# Tuning a nanobody against MlpB

The target is the MlpB protein from Flavobacteriaceae.

Target sequence: MSCNSNEKKEVVSQEISKKETLVVTPTKQVVSTSNFEIVENEKVCMVNDRYMTVKQIPIEADGTIYWGCCENCVKKLQENIAGVRNAKDPITGNEVDKANAVIVQNKENGVVFYFESKSSAEKFIASNS

Starting nanobody, numbered sequentially along the chain: QVQLQESGGGLVQPGGSLRLSCIASGRTSSIHEIGWFRQVPGKERTFVSGINLDFDSTYYVNSVKGRFTISRDRAKNTVYLQMNSLKPEDTAVYYCAARERQGFFSYWGQGTQVTVSS

All structures and binding outcomes described here are computed, not measured.

## Step 1: D54M + Q102L

What happens when D54M + Q102L makes two polar binder residues, in CDR2 and CDR3, hydrophobic?

Prediction: The pair comes out far behind the starting design. Binder D54 forms a salt bridge with the target's K76, while Q102 hydrogen-bonds to the target backbone at N86 and K88 and rests against A87. Neither new side chain can make those polar bonds, and the variant has no reliable placement on the target. Either replacement could be responsible.

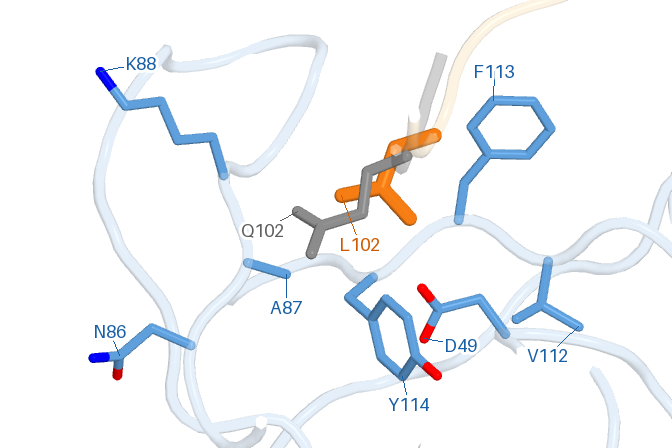
Q102L near target N86, A87 and K88, with the old side chain gray, the new one orange and target residues blue. These views use one predicted model apiece and draw its polar contacts as dashes; the text goes by what most predictions agree on, which may be fewer bonds.

## Step 2: N52H + F55Y

How does CDR2 respond to the two polar rings of N52H + F55Y?

Prediction: This variant underperforms the starting design in silico. H52 stays against target N48 and adds a hydrogen bond to its backbone, but the binder shifts and its H32 loses hold of N48. Where F55 touches target C3, N72, C73 and K76, Y55 reaches V47 and K76. These losses may outweigh the new bond.

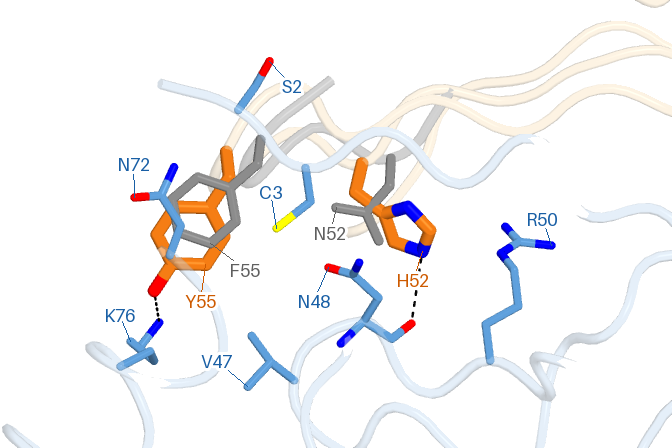
N52H + F55Y beside target V47, N48 and K76.

## Step 3: F55Q

What does F55Q do by trading the CDR2 ring for an amide?

Prediction: It is expected to diminish binding sharply. F55 lies against the target's C3, N72, C73 and K76, whereas the glutamine variant finds no convincing bound arrangement. This patch probably prefers a nonpolar partner.

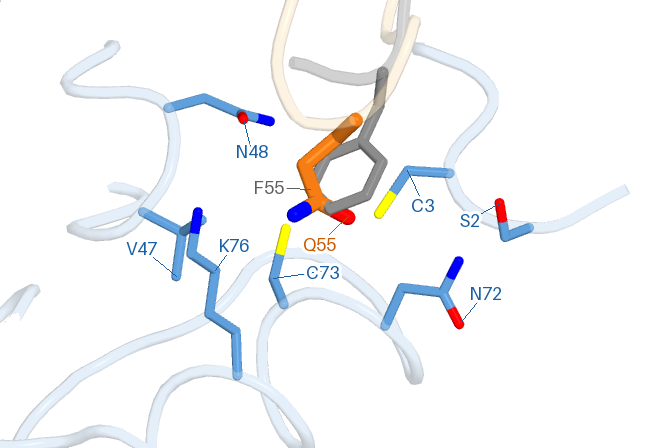
F55Q among target C3, N72, C73 and K76.

## Step 4: G103P

What is the effect of stiffening CDR3 with G103P?

Prediction: The variant falls far behind the starting design. G103 only grazes target V111 and F113, yet with proline the complex becomes uncertain. Proline restricts the backbone and may prevent a shape the loop needs.

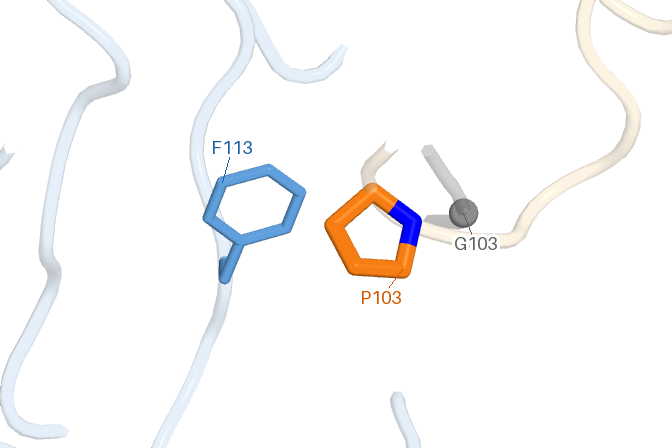
G103P next to target F113.

## Step 5: T58Y

How does a large aromatic side chain fare in CDR2 with T58Y?

Prediction: It underperforms the starting design badly. T58 has no lasting contact with the target, and the tyrosine variant cannot be placed with confidence. The contacts do not explain this loss.

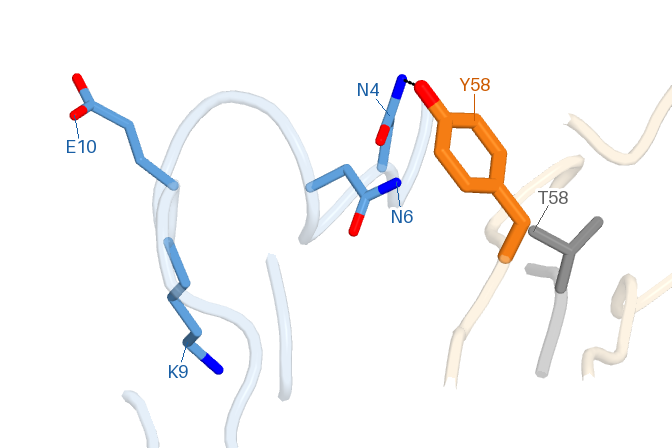
T58Y near target N4, N6, K9 and E10.

## Step 6: T58Q + F105N

What follows from T58Q + F105N, which puts amides into CDR2 and CDR3?

Prediction: Modelled binding is much diminished, so the starting design remains the best design so far. T58 makes no consistent contact, F105 just brushes target N109 and V111, and the variant has no dependable bound position. F105 might support the binder's own loop, but this step cannot separate the two replacements.

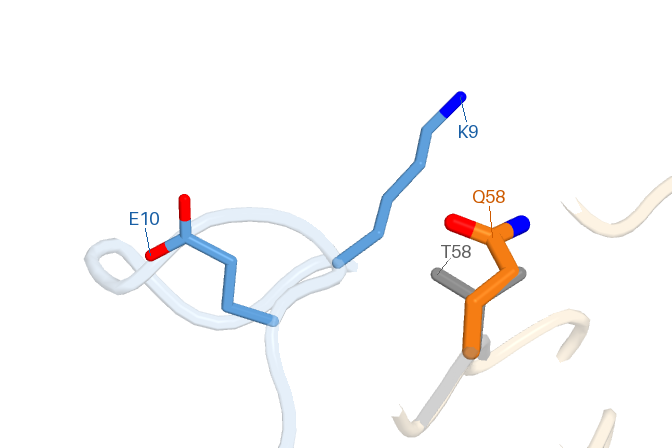
T58Q near target K9 and E10, with the variant overlaid on the earlier design's pose.

## Step 7: F55M

What changes when F55M puts a flexible, nonpolar chain in place of the CDR2 ring?

Prediction: F55M is predicted to boost binding and is carried forward. M55 keeps contact with target N72 and C73, trades C3 and K76 for V47 and N48, and forms a hydrogen bond from its backbone to target S2. The gain comes although binder D54 loses its salt bridge to target K76, and binder R101 its bond to the target's V47 backbone. Methionine plausibly fits this patch more easily than a ring while keeping the hydrophobic character that glutamine lacks.

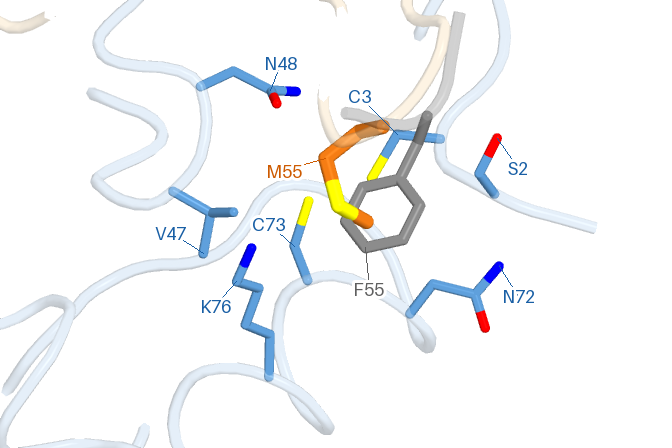
F55M among target S2, V47, N48, N72 and C73.

## Step 8: F104Y

What does one added hydroxyl, F104Y, do in CDR3?

Prediction: The variant comes out far behind the best design so far. F104 sits against the target's F36, F113 and F124, and with tyrosine no trustworthy complex emerges. In this loop context, the hydroxyl may face those rings without a hydrogen-bond partner.

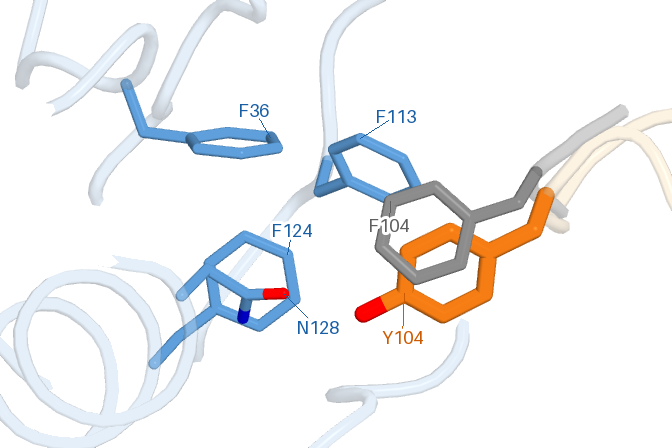
F104Y beside target F36, F113 and F124.

## Step 9: N52Y + F105Q

How does N52Y + F105Q fare, adding a ring to CDR2 and removing one from CDR3?

Prediction: It underperforms by a wide margin in silico. N52 now only skims target N48, and F105 lightly touches target N109 and V111. The variant's placement is unresolved, and such faint contacts do not account for the drop.

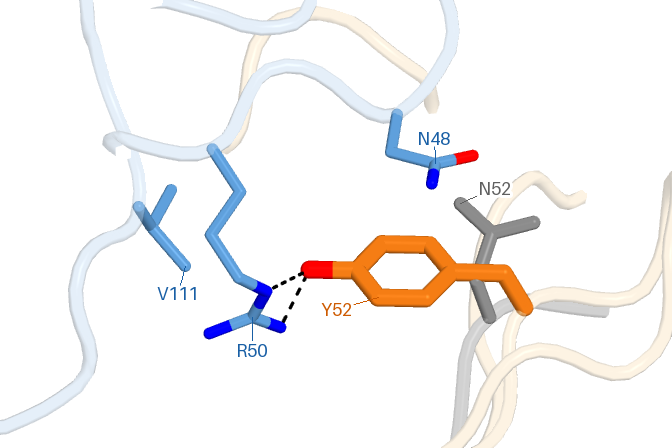
N52Y near target N48, R50 and V111.

## Step 10: G103F + F104L

What if G103F + F104L moves the CDR3 phenyl ring one position earlier?

Prediction: Computed binding diminishes greatly. F103, like glycine, hardly reaches target F113, while L104 keeps target F36 and F113 but loses F124. The binder also moves, breaking the contacts of H32 with target N48 and the bond from M55 to target S2. The new ring seems to offer little in return.

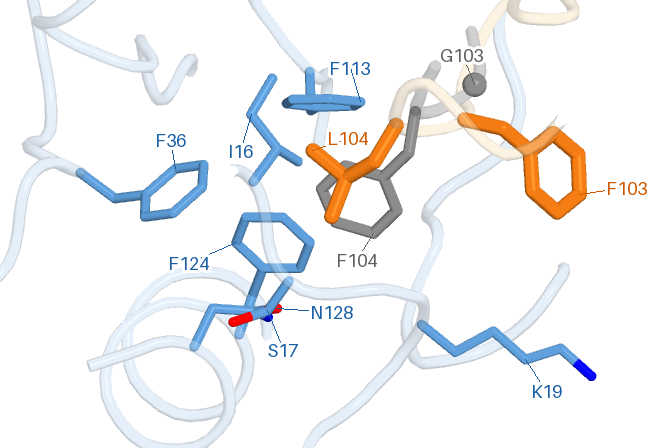
G103F + F104L near target F36, F113 and F124.

## Step 11: G103Y + F104Y

How do adjacent tyrosines, G103Y + F104Y, behave in CDR3?

Prediction: The pair outperforms the best design so far in silico and is kept alongside F55M. Y103 only brushes target F113, as glycine does. With the binder repositioned, Y104 leaves target F36 and F124, lies against V111 and F113, and hydrogen-bonds to N106 and N109. Binder R101 regains its bond to the target's V47 backbone, while M55 loses its bond to target S2.

F104Y alone falls far behind in step 8, so its effect depends on its neighbor. Y103 may reshape the loop so that the Y104 hydroxyl finds polar partners.

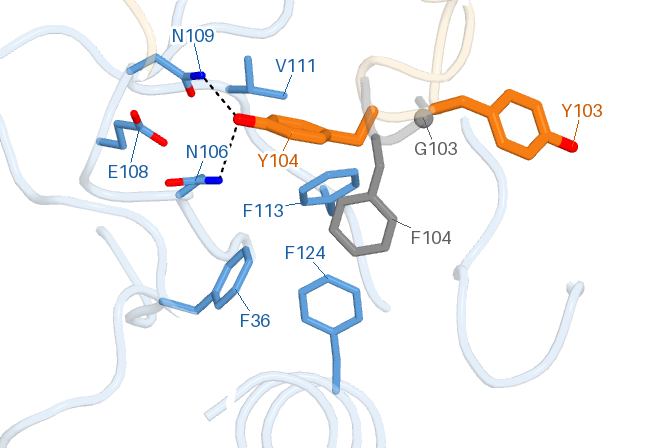
G103Y + F104Y beside target N106, N109, V111 and F113.

## Step 12: R101K

What comes of exchanging one positive CDR3 side chain for another with R101K?

Prediction: The two designs are about level, and arginine stays. R101 forms a salt bridge with target D49 and a hydrogen bond to the V47 backbone, but sits near the target's positive K98. K101 only grazes target V47, D49 and G83. As the binder shifts, N52 bonds to target N48 and S57 meets target C3, which may compensate, along with reduced repulsion.

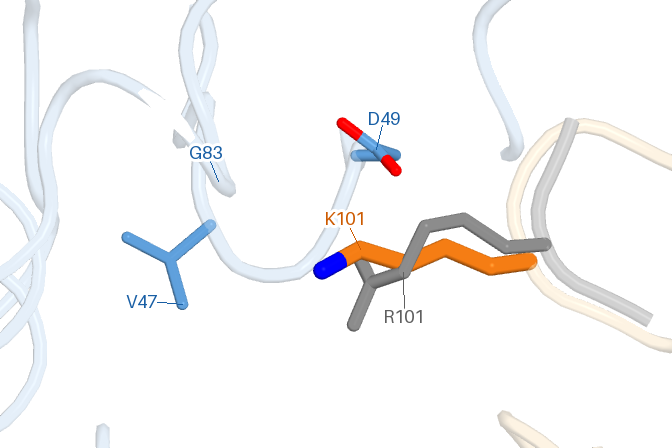
R101K near target V47, D49 and G83.

## Step 13: Y104I

How does a branched aliphatic side chain, Y104I, compare with tyrosine in CDR3?

Prediction: It lands far behind. Y104 bonds to target N106 and N109 and covers V111 and F113, whereas the isoleucine variant has no well-defined bound position. Losing both the ring and the hydroxyl is the likely cause.

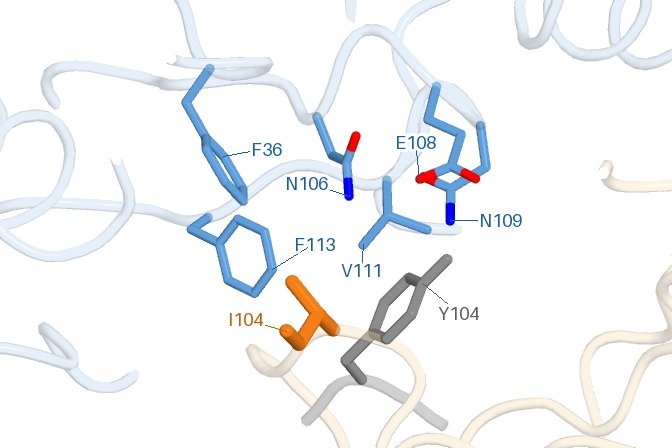
Y104I among target N106, N109, V111 and F113.

## Step 14: S57I

What happens when S57I makes a small polar CDR2 residue larger and hydrophobic?

Prediction: A large drop in binding is expected. S57 hydrogen-bonds to the target's C3 backbone and to N48, both of which I57 scarcely touches. In the shifted complex, binder M55 trades target V47 and N48 for C3, and binder Y59 loses a hydrogen bond to N48. Serine appears to support a local polar network that isoleucine cannot.

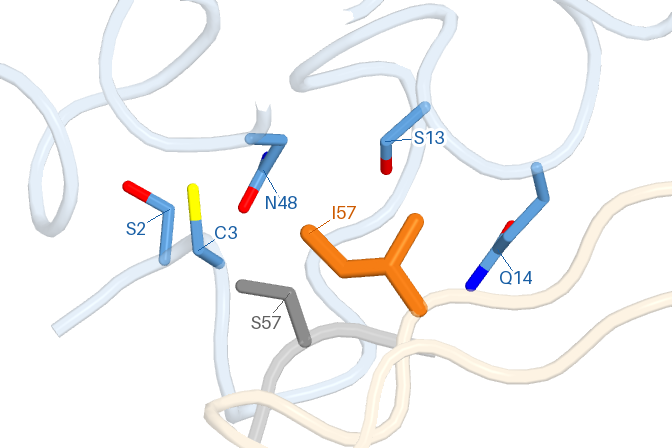
S57I beside target C3 and N48.

## Step 15: R99Y

What does R99Y do by swapping a CDR3 charge for a neutral ring?

Prediction: It underperforms severely in silico. R99 rests on target V111, close to the target's positive R50. Tyrosine would remove that repulsion, yet the variant cannot be reliably positioned. The contacts leave the reason unclear.

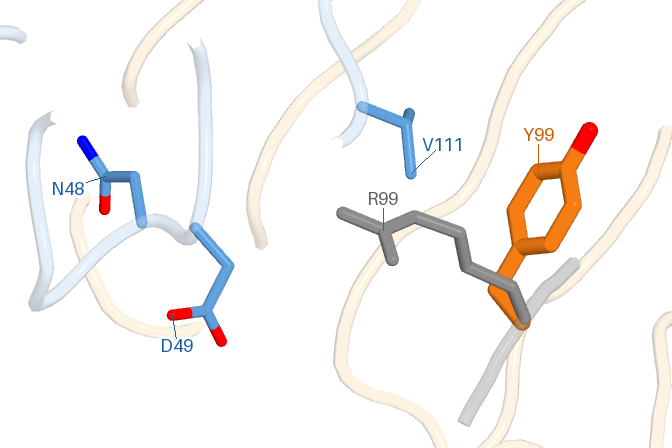
R99Y near target N48, D49 and V111, with the variant overlaid on the earlier design's pose.

## Step 16: R101S

How does CDR3 respond to a short, neutral side chain with R101S?

Prediction: The variant comes out far behind. R101 engages target D49 and the V47 backbone, while S101 makes no stable contact. The binder moves, bringing M55 against target K76 and bonding the T58 backbone to target N4. Since lysine holds level without the salt bridge, length or positive charge may matter more than that particular bond.

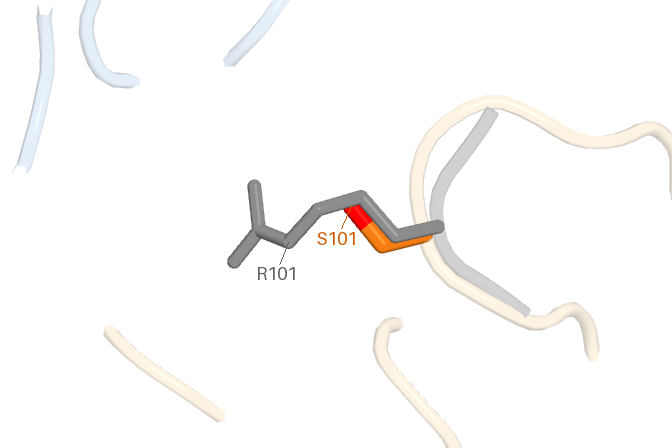
R101S with the old binder overlaid on the new pose and no target residue near enough to draw.

## Step 17: Q102W

What results when Q102W replaces a CDR3 amide with a broad indole ring?

Prediction: Q102W comes out ahead and joins the best design so far. Q102 hydrogen-bonds to the target backbone at N86 and K88 and touches A87. W102 gives up those bonds to lie against target A87, K88, K98 and Y114. As the binder resettles, Y103 gains target P90 and Y104 gains target F36, while H32 loses target N48 and M55 loses target N72.

The indole probably suits the tyrosine ring and the long lysine carbon chains here. Whether a smaller hydrophobic residue would serve is unknown, since Q102L is only tried with D54M.

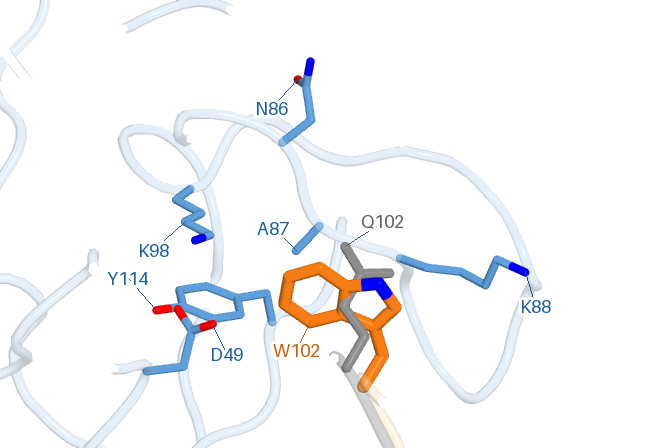
Q102W among target A87, K88, K98 and Y114.

## Step 18: Y104F

With W102 and Y103 in place, what does removing the CDR3 hydroxyl with Y104F do?

Prediction: It is predicted to diminish binding steeply, so tyrosine stays. F104 keeps target F36 and F113 and reaches F124 and N128, but loses V111 and the hydrogen bonds to N106 and N109. The binder shifts, and S57 gains bonds to target N48 and the C3 backbone. In this version of the loop, the hydroxyl seems to act as an anchor.

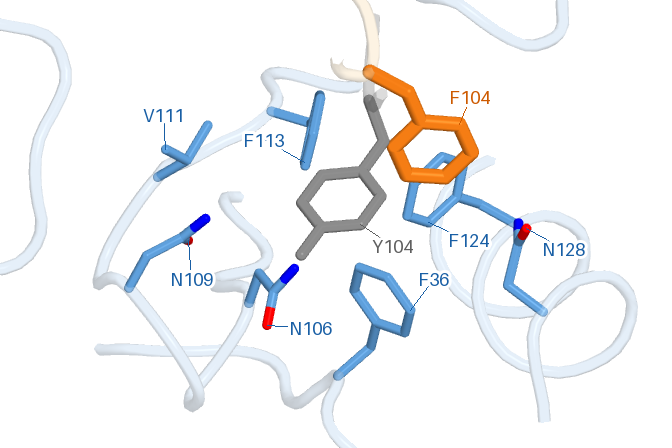
Y104F beside target F36, N106, N109, F113 and F124.

## The final design

The best design overall carries F55M + Q102W + G103Y + F104Y. It comes out far ahead of the start in the prediction, with a confidently modelled interface.

Final sequence: QVQLQESGGGLVQPGGSLRLSCIASGRTSSIHEIGWFRQVPGKERTFVSGINLDMDSTYYVNSVKGRFTISRDRAKNTVYLQMNSLKPEDTAVYYCAARERWYYFSYWGQGTQVTVSS

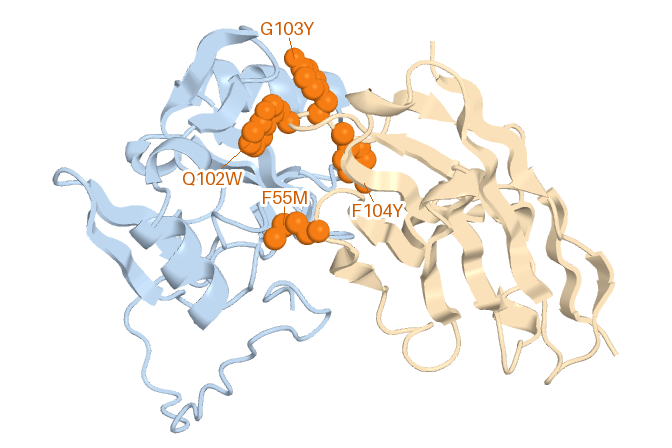
The final complex, with the target pale blue, the binder pale orange and side chains that differ from the start as orange spheres.

## What MlpB wants from a binder

The predictions favor an aromatic stretch in CDR3. Tryptophan at 102 covers target A87, K88, K98 and Y114, and tyrosine at 103 meets target P90. Tyrosine at 104 lies against target F36, V111 and F113 while hydrogen-bonding to N106 and N109. The tyrosines are favored as a pair.

Around them, binder E33 and R101 form salt bridges with target R50 and D49, respectively. Binder Y59 rests on target R50, R99 on target V111, and framework F47 on target E108 and N109. Of these, E33, F47 and Y59 are never varied. Position 101 favors a long, positive side chain. In CDR2, the comparisons favor methionine at 55 and serine at 57, although neither is among the final design's main contacts.

The predictions argue against glutamine at 55, isoleucine at 57, tyrosine at 58 or 99, serine at 101 and proline at 103. At 104, they disfavor tyrosine while glycine precedes it, and isoleucine or phenylalanine once the tyrosine pair is in place.